Target, FAD synthase (possibly one domain of it): MKKVIAFGTFDHFHAGHESYLRQARELGEHLTVIIARDETVERLKGRRPDYSERERRKAVMRSGIAERVVLGQHGDKYAVLLKYKPDVIALGYDQFAFTIRLKKFLIDNGMDAKIVRLEPYKPEVHKTSIIRTQKLAGLEQAV
Starting binder, a 113-residue nanobody: EVQLVESGGGVVQPGGSLRLSCVASRIDVSKRSMAWYRQTPGNQRDWLATIFKGGSTSYADSVKGRFTVSRDNAKNTVYLQMNSLRPEDTALYYCRDLNSNYWGQGTLVTVSS

Here is the predicted structure of the unmutated complex.
């Protein structure tokens, strides 16, 4: 069973987050999503997300795409890799700093996980295609 | 092109049961993660249940214990068994291939006396 792990904040869950998770899903048979803790986001970005870590976890769970959605560890953000021992680590295209420390962590711990960068969400849409998608997604609703 | 066709919707009394079917073509449902959603007018689609390609299942809290997702690989079909139906279950029900961005056309379920 090929295990995939993906990381993210997932504040204001939207189509871009969904595209990211679906791409990660395609890389294996089991997807675990790690939700950044509120305090971690505040430390790195200077403010807390608009939604709490539990609300953000719930939104990702309700997408139905992943088998496991868990909160990240306090402190060492890579500790979950030792716990879940993924075969594939999916990263967003813009997570460059995360990659540098991640490669060293994998080497230091004798882990053979493959790092895969995912494409950014590109709403390349033909009007016919948008109409069908929006009809199925409920055009009457605000996102 | 992937095609998903839902069927089995209809009118049922509260407390009743209904089984929805989603017949797929051009994909093998045994190798896909497949999900059910529903939509009421003026609202976005709500996720209900997923059957993952590994065979595990997951359910939204609102349907857990009442709905069961399953598949029949020989018929290339995914099912949603709905028990103990309530008026708030009235909706258009969709299946989705989670490995791609393909949806079915939907099947209407009405729960009313």

FAD synthase is an enzyme that makes the cofactor FAD from FMN and ATP. The site combines helix residues (E18, R22, R25, E26, M61, R62, S63) with loop residues (M1, G28, E29, G64, I65, A66, E67). It is rich in charge, with a small nonpolar patch at I65 and A66. Both the structures and the binding changes below are computed, not measured, and either could be wrong. Numbering runs sequentially along each chain.

In the starting binder, framework Y37 and CDR2 T50 hydrogen-bond to the target's backbone at S63 and G64, and K53 does the same at G28. W47 lies against R62 and G64, while F52 covers R25, I65, A66 and E67. In CDR3, R96 pairs with E18 but sits close to the like-charged R22. L98 meets I65, N99 bonds to E26, and N101 rests on R22.

Each round tests its swaps on the parent sequence, meaning the best design so far.

### Round 1: L98→N and N99→G

Both swaps fall in CDR3. L98 rests on the target's I65, and N99 hydrogen-bonds to E26.

Flagging L98→N with N99→G — predicted to be looser than the parent sequence, which stays as it is. The model gives no reliable pose, so there are no new contacts to read. A likely factor is polar N98 replacing a nonpolar partner for I65.

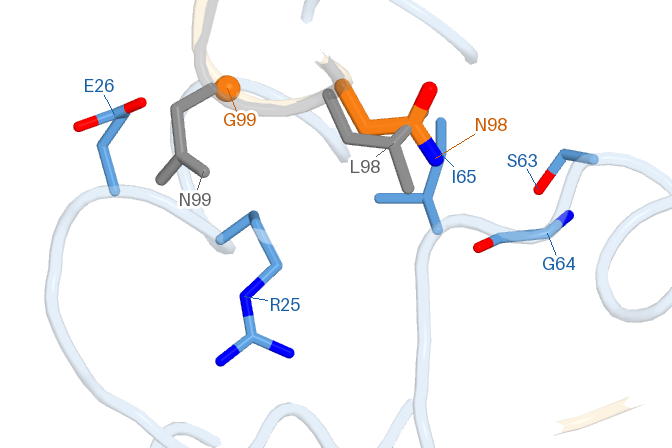
L98→N and N99→G laid onto the earlier pose near target residues R25, E26, S63, G64 and I65, with old side chains gray, new ones orange and the target blue. Here and below, any dashes link polar atoms that lie close in one sampled model; a bond that most other predictions lack is treated as absent in the text.

### Round 2: T50→N and N99→S

T50, in CDR2, hydrogen-bonds to the backbone of the target's G64. N99 again starts with its bond to E26.

What T50→N and N99→S do together, basically, is reduce predicted binding, and neither is kept. The pose is too uncertain to show which contacts survive, and the two effects can't be separated. Both new side chains are polar, so polarity alone does not explain the result.

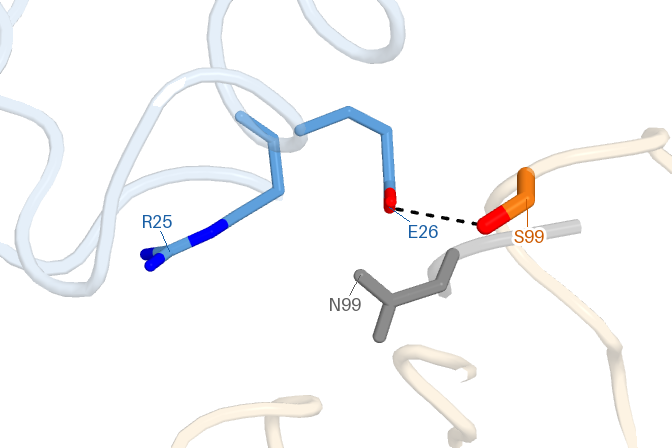
N99→S beside target residues R25 and E26.

### Round 3: S56→K and N99→G

S56, in CDR2, only grazes the target's E67. N99 still holds E26, and its swap to glycine returns with a new partner.

Predicted affinity after S56→K and N99→G stands above that of the parent sequence, and both are carried forward. K56 now lies along E67, G99 makes only light contact with R22 and E26, and the whole pose shifts. Positive K56 probably suits negative E67, though the pair doesn't show how much each swap contributes.

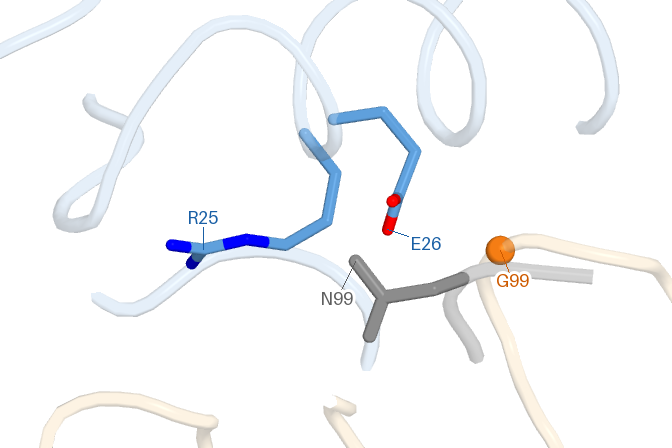
N99→G beside target residues R25 and E26.

### Round 4: R32→N and F52→L

In the new parent sequence, R32 of CDR1 forms a salt bridge with the target's E26. F52 covers R25, I65, A66 and E67.

Introducing R32→N and F52→L into the binder is predicted to lower its affinity for the target by a wide margin, so the parent sequence is unchanged. No trustworthy pose emerges. Asparagine has no charge to offer E26, and leucine has no aromatic ring; either loss could contribute.

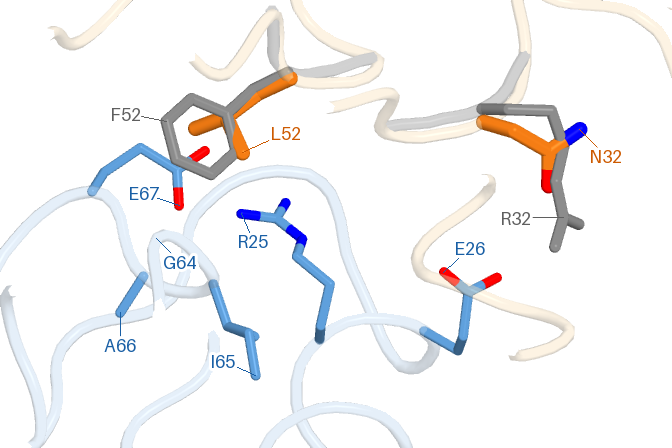
R32→N and F52→L laid onto the earlier pose near target residues R25, E26, G64, I65, A66 and E67.

### Round 5: T50→Y and L98→S

T50 bonds to the backbone at G64, and L98 sits on I65.

Flagging T50→Y with L98→S — predicted to be much looser than the parent sequence, which is retained. The modelled placement is unreliable. Tyrosine is far bulkier than threonine, and serine is a small, polar stand-in beside I65, so either swap may be at fault.

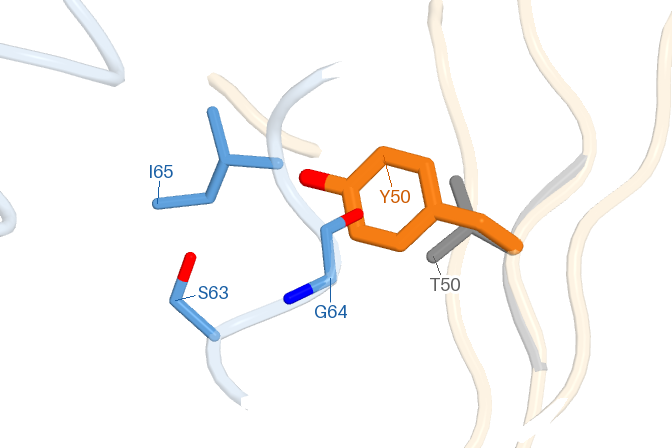
T50→Y laid onto the earlier pose near target residues S63, G64 and I65.

### Round 6: S33→N and R96→K

S33, in CDR1, lightly touches the target's R25. R96 pairs with E18 while sitting close to R22.

What S33→N and R96→K do, basically, is cut predicted binding sharply, and both are dropped. The model can't place the variant with confidence. Lysine keeps the positive charge of R96, so loss of charge can't be the explanation, and the contacts offer no other.

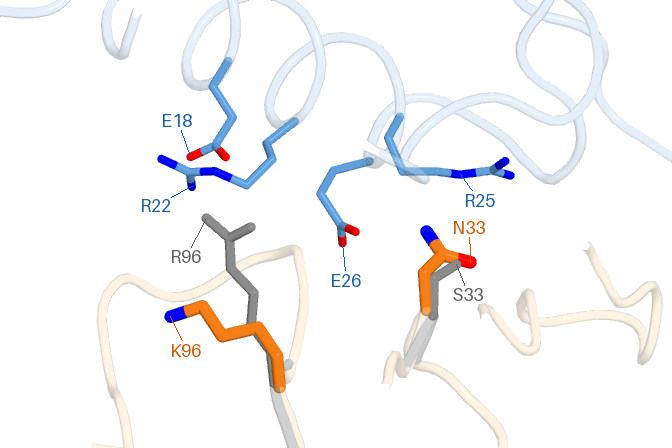
S33→N and R96→K laid onto the earlier pose near target residues E18, R22, R25 and E26.

### Round 7: F52→I and L98→H

F52 spans R25, I65, A66 and E67, and L98 meets I65.

Predicted affinity after F52→I and L98→H stands far below that of the parent sequence, which remains in place. Again there is no dependable pose. Isoleucine lacks the ring of F52, and histidine is more polar than leucine, so the nonpolar contact around I65 probably suffers.

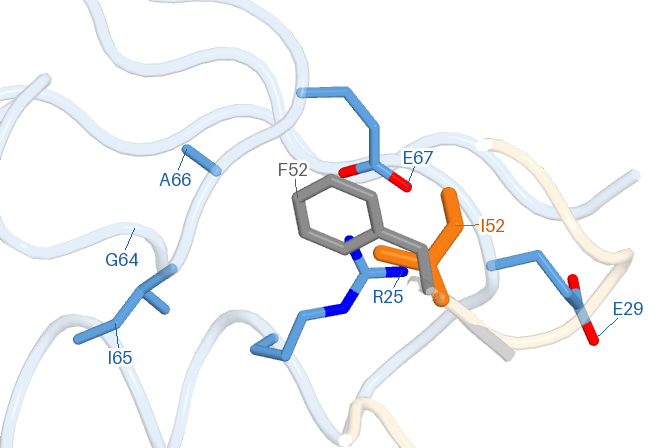
F52→I laid onto the earlier pose near target residues R25, E29, G64, I65, A66 and E67.

### Round 8: G54→A and L98→I

G54, in CDR2, has no steady contact with the target. L98 rests on I65.

Introducing G54→A and L98→I into the binder is predicted to raise its affinity for the target by a large margin, and both join the parent sequence. I98 keeps I65 and adds R22, while A54 just reaches E29. The broader contact of I98 is the more visible change, but the swaps were not tested apart.

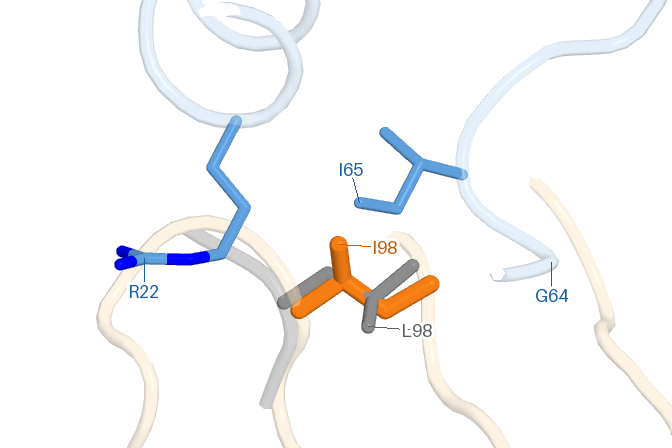
L98→I beside target residues R22, G64 and I65.

### Round 9: S33→T and N101→F

S33 grazes R25, and N101, in CDR3, lies against R22.

Flagging S33→T with N101→F — predicted to be much looser than the parent sequence, so neither is kept. The pose is not reliable enough to read. Phenylalanine is much larger than asparagine and may not fit beside R22, but the added bulk of T33 can't be ruled out.

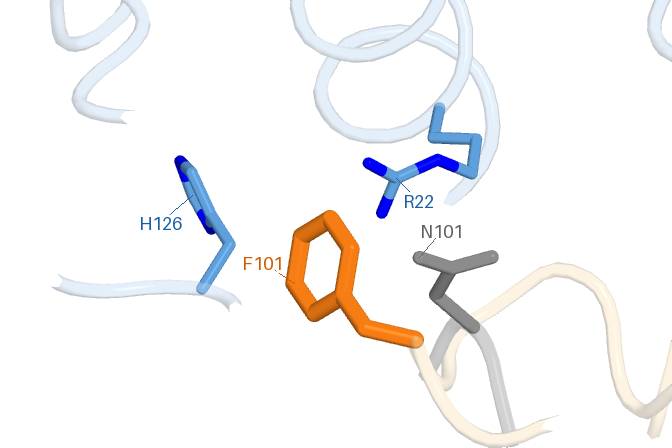
N101→F laid onto the earlier pose near target residues R22 and H126.

### Round 10: R32→K and K53→R

R32 holds E26 by a salt bridge. K53, in CDR2, hydrogen-bonds to the backbone of G28 and lies against E29.

What R32→K and K53→R do, basically, is reduce predicted binding, and the parent sequence stands. K32 loses any steady hold on the target despite keeping its charge, and R53 stays on E29 but gives up the G28 bond. Lysine's different size and shape may be what costs it E26.

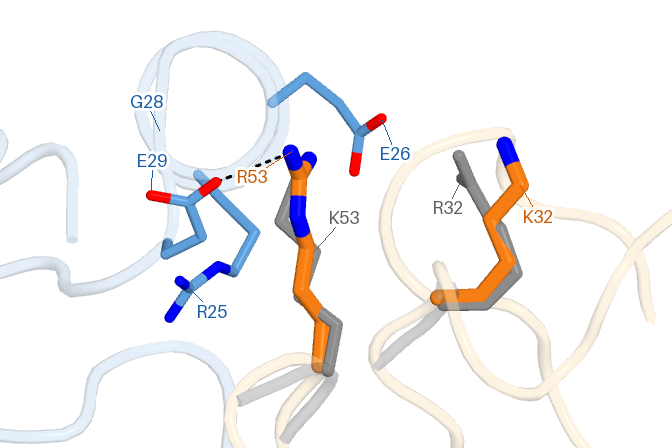
R32→K and K53→R beside target residues R25, E26, G28 and E29.

### Round 11: S33→A and I98→L

S33 touches R25 lightly, and I98 covers R22 and I65. The second swap restores the starting residue at 98.

Predicted affinity after S33→A and I98→L stands far below that of the parent sequence, which is kept. A33 still grazes R25, but L98 reaches only I65, the pose shifts, and K53 loses its bond to G28. The narrower contact at 98 probably matters, though the paired swap clouds the picture.

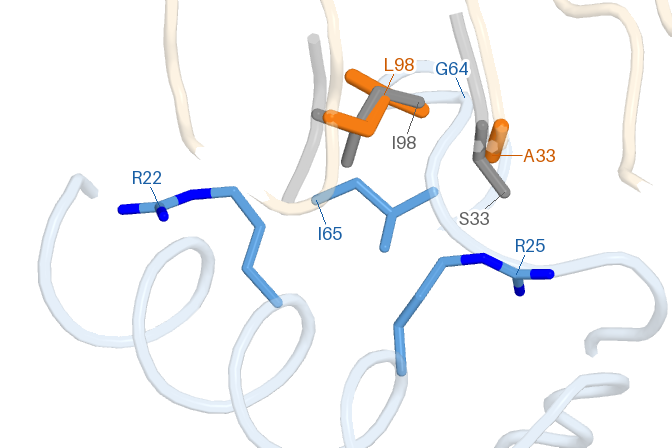
S33→A and I98→L beside target residues R22, R25, G64 and I65.

### Round 12: K53→R and S58→N

K53 bonds to the G28 backbone and lies against E29. S58, also in CDR2, has no steady contact.

Introducing K53→R and S58→N into the binder is predicted to raise its affinity for the target, and both are carried forward. R53 forms a salt bridge with E29, and N58 hydrogen-bonds to the backbone at A66 and E67. N58's new polar contacts are a plausible source of the gain, since K53→R also appeared in the losing round 10.

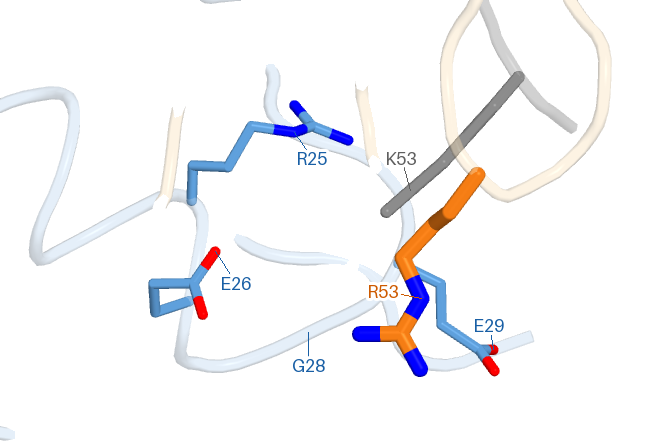
K53→R beside target residues R25, E26, G28 and E29.

### Round 13: R32→Y and I98→L

R32 pairs with E26, and I98 covers R22 and I65.

Flagging R32→Y with I98→L — predicted to be much looser than the parent sequence, which is unchanged. Y32 finds no steady contact, L98 keeps only I65, and the pose shifts. R53 gains a bond to the G28 backbone, which evidently doesn't compensate. Uncharged tyrosine can't replace the salt bridge to E26.

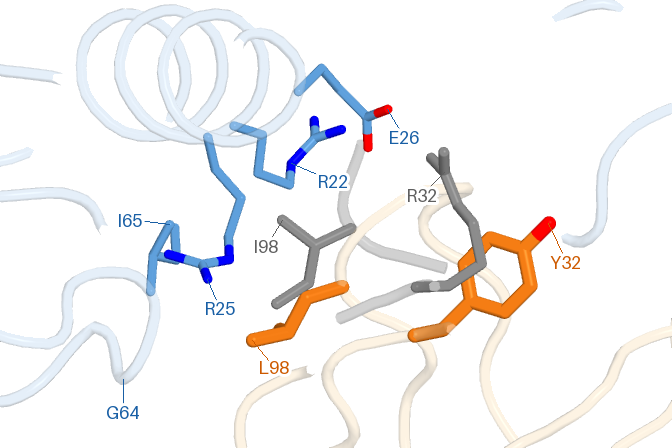
R32→Y and I98→L beside target residues R22, R25, E26, G64 and I65.

### Round 14: R32→S and F52→I

R32 holds E26, and F52 covers R25, I65, A66 and E67.

What R32→S and F52→I do, basically, is weaken predicted binding severely, so both are discarded. No firm pose results. Serine is short and uncharged, isoleucine has no ring, and the two losses can't be weighed separately.

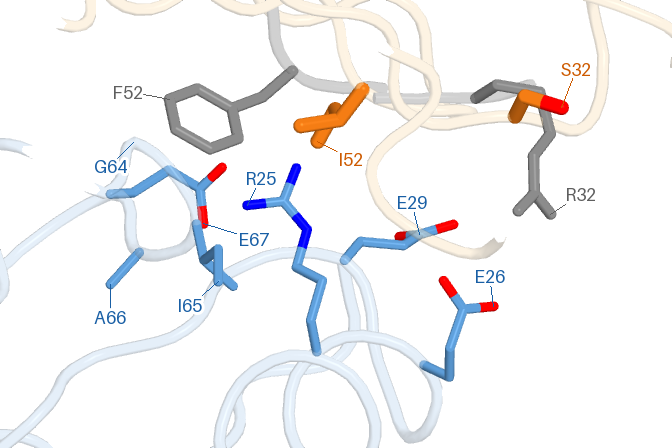
R32→S and F52→I beside target residues R25, E26, E29, G64, I65, A66 and E67.

### Round 15: S33→A and R96→E

S33 brushes R25, while R96 pairs with E18 near R22.

Predicted affinity after S33→A and R96→E stands far below that of the parent sequence, which carries on. The modelled pose can't be relied on. The likeliest reason is charge: E96 would face E18 with a matching negative charge, even if it removes the clash with R22.

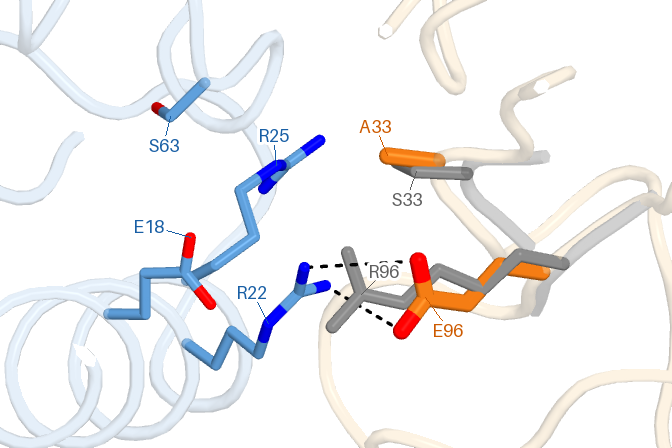
S33→A and R96→E beside target residues E18, R22, R25 and S63.

### Round 16: F52→W and R53→L

F52 spans R25, I65, A66 and E67, and R53 forms its salt bridge with E29.

Introducing F52→W and R53→L into the binder is predicted to lower its affinity for the target by a large margin, and neither is adopted. The model offers no secure placement. Leucine can't pair with E29, and tryptophan, though aromatic, is larger than phenylalanine.

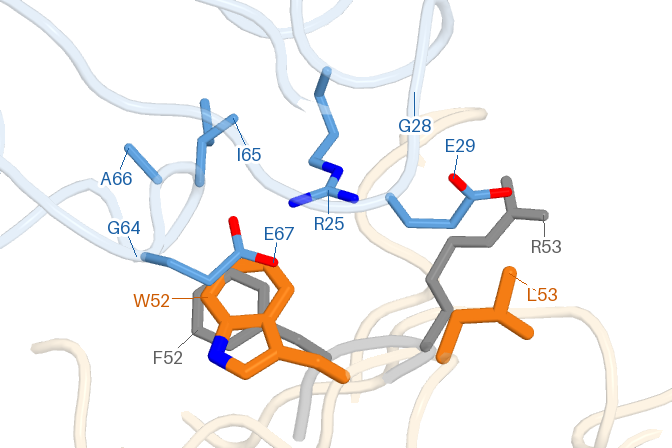
F52→W and R53→L beside target residues R25, G28, E29, G64, I65, A66 and E67.

### Round 17: R32→W and K56→H

R32 pairs with E26, and K56 lies along E67.

Flagging R32→W with K56→H — predicted to be much looser than the parent sequence, which is retained. W32 only skims E26, H56 stays on E67, and the pose shifts. R53 gains the G28 backbone bond, but W47 loses S63. The missing salt bridge at E26 is a probable cause.

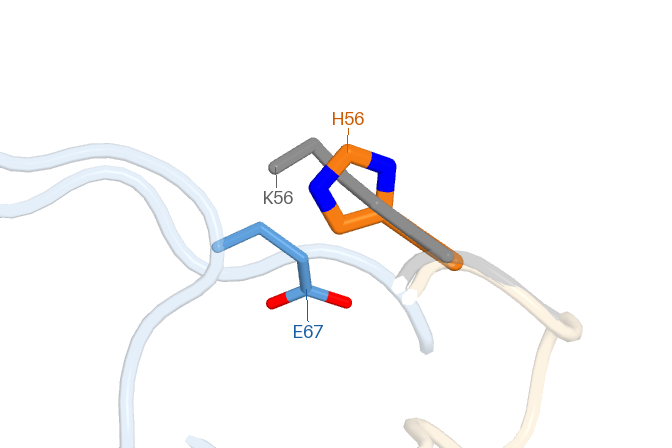
K56→H beside target residue E67.

### What the site asks for

The best design overall is the parent sequence set in round 12, predicted to bind far better than the start: EVQLVESGGGVVQPGGSLRLSCVASRIDVSKRSMAWYRQTPGNQRDWLATIFRAGKTNYADSVKGRFTVSRDNAKNTVYLQMNSLRPEDTALYYCRDIGSNYWGQGTLVTVSS

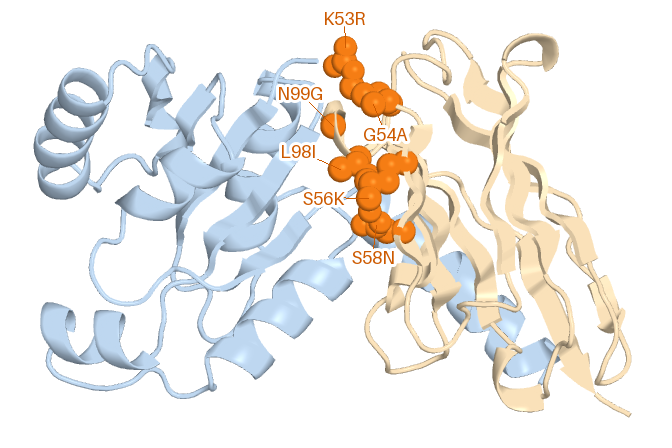
The whole complex, with the target pale blue, the binder pale orange and the side chains that differ from the start shown as orange spheres.

The predictions favor matching the target's acidic residues with basic side chains. Arginine at 32 faces E26, and N, K, S, Y and W there all appear in losing rounds, so positive charge alone seems insufficient. Arginine at 96 faces E18; neither lysine nor glutamate holds up in its place. R53 and K56 suit E29 and E67, with less certainty.

The nonpolar patch favors phenylalanine at 52, where L, I and W all fall in losing rounds. Position 98 favors isoleucine: polar N, S and H lose, as do both returns to leucine. T50 and N58 serve the target's backbone, and replacing T50 with N or Y coincides with losses. Small residues seem best at 33 and 99, with serine preferred at 33, while bulk at 101 looks risky. Y37 and W47 hold contacts but were never varied.

Because every round pairs two swaps, these preferences are inferences rather than isolated effects. The safest course is to keep the charge pairs and the F52–I98 contact, and to avoid polar residues at 98.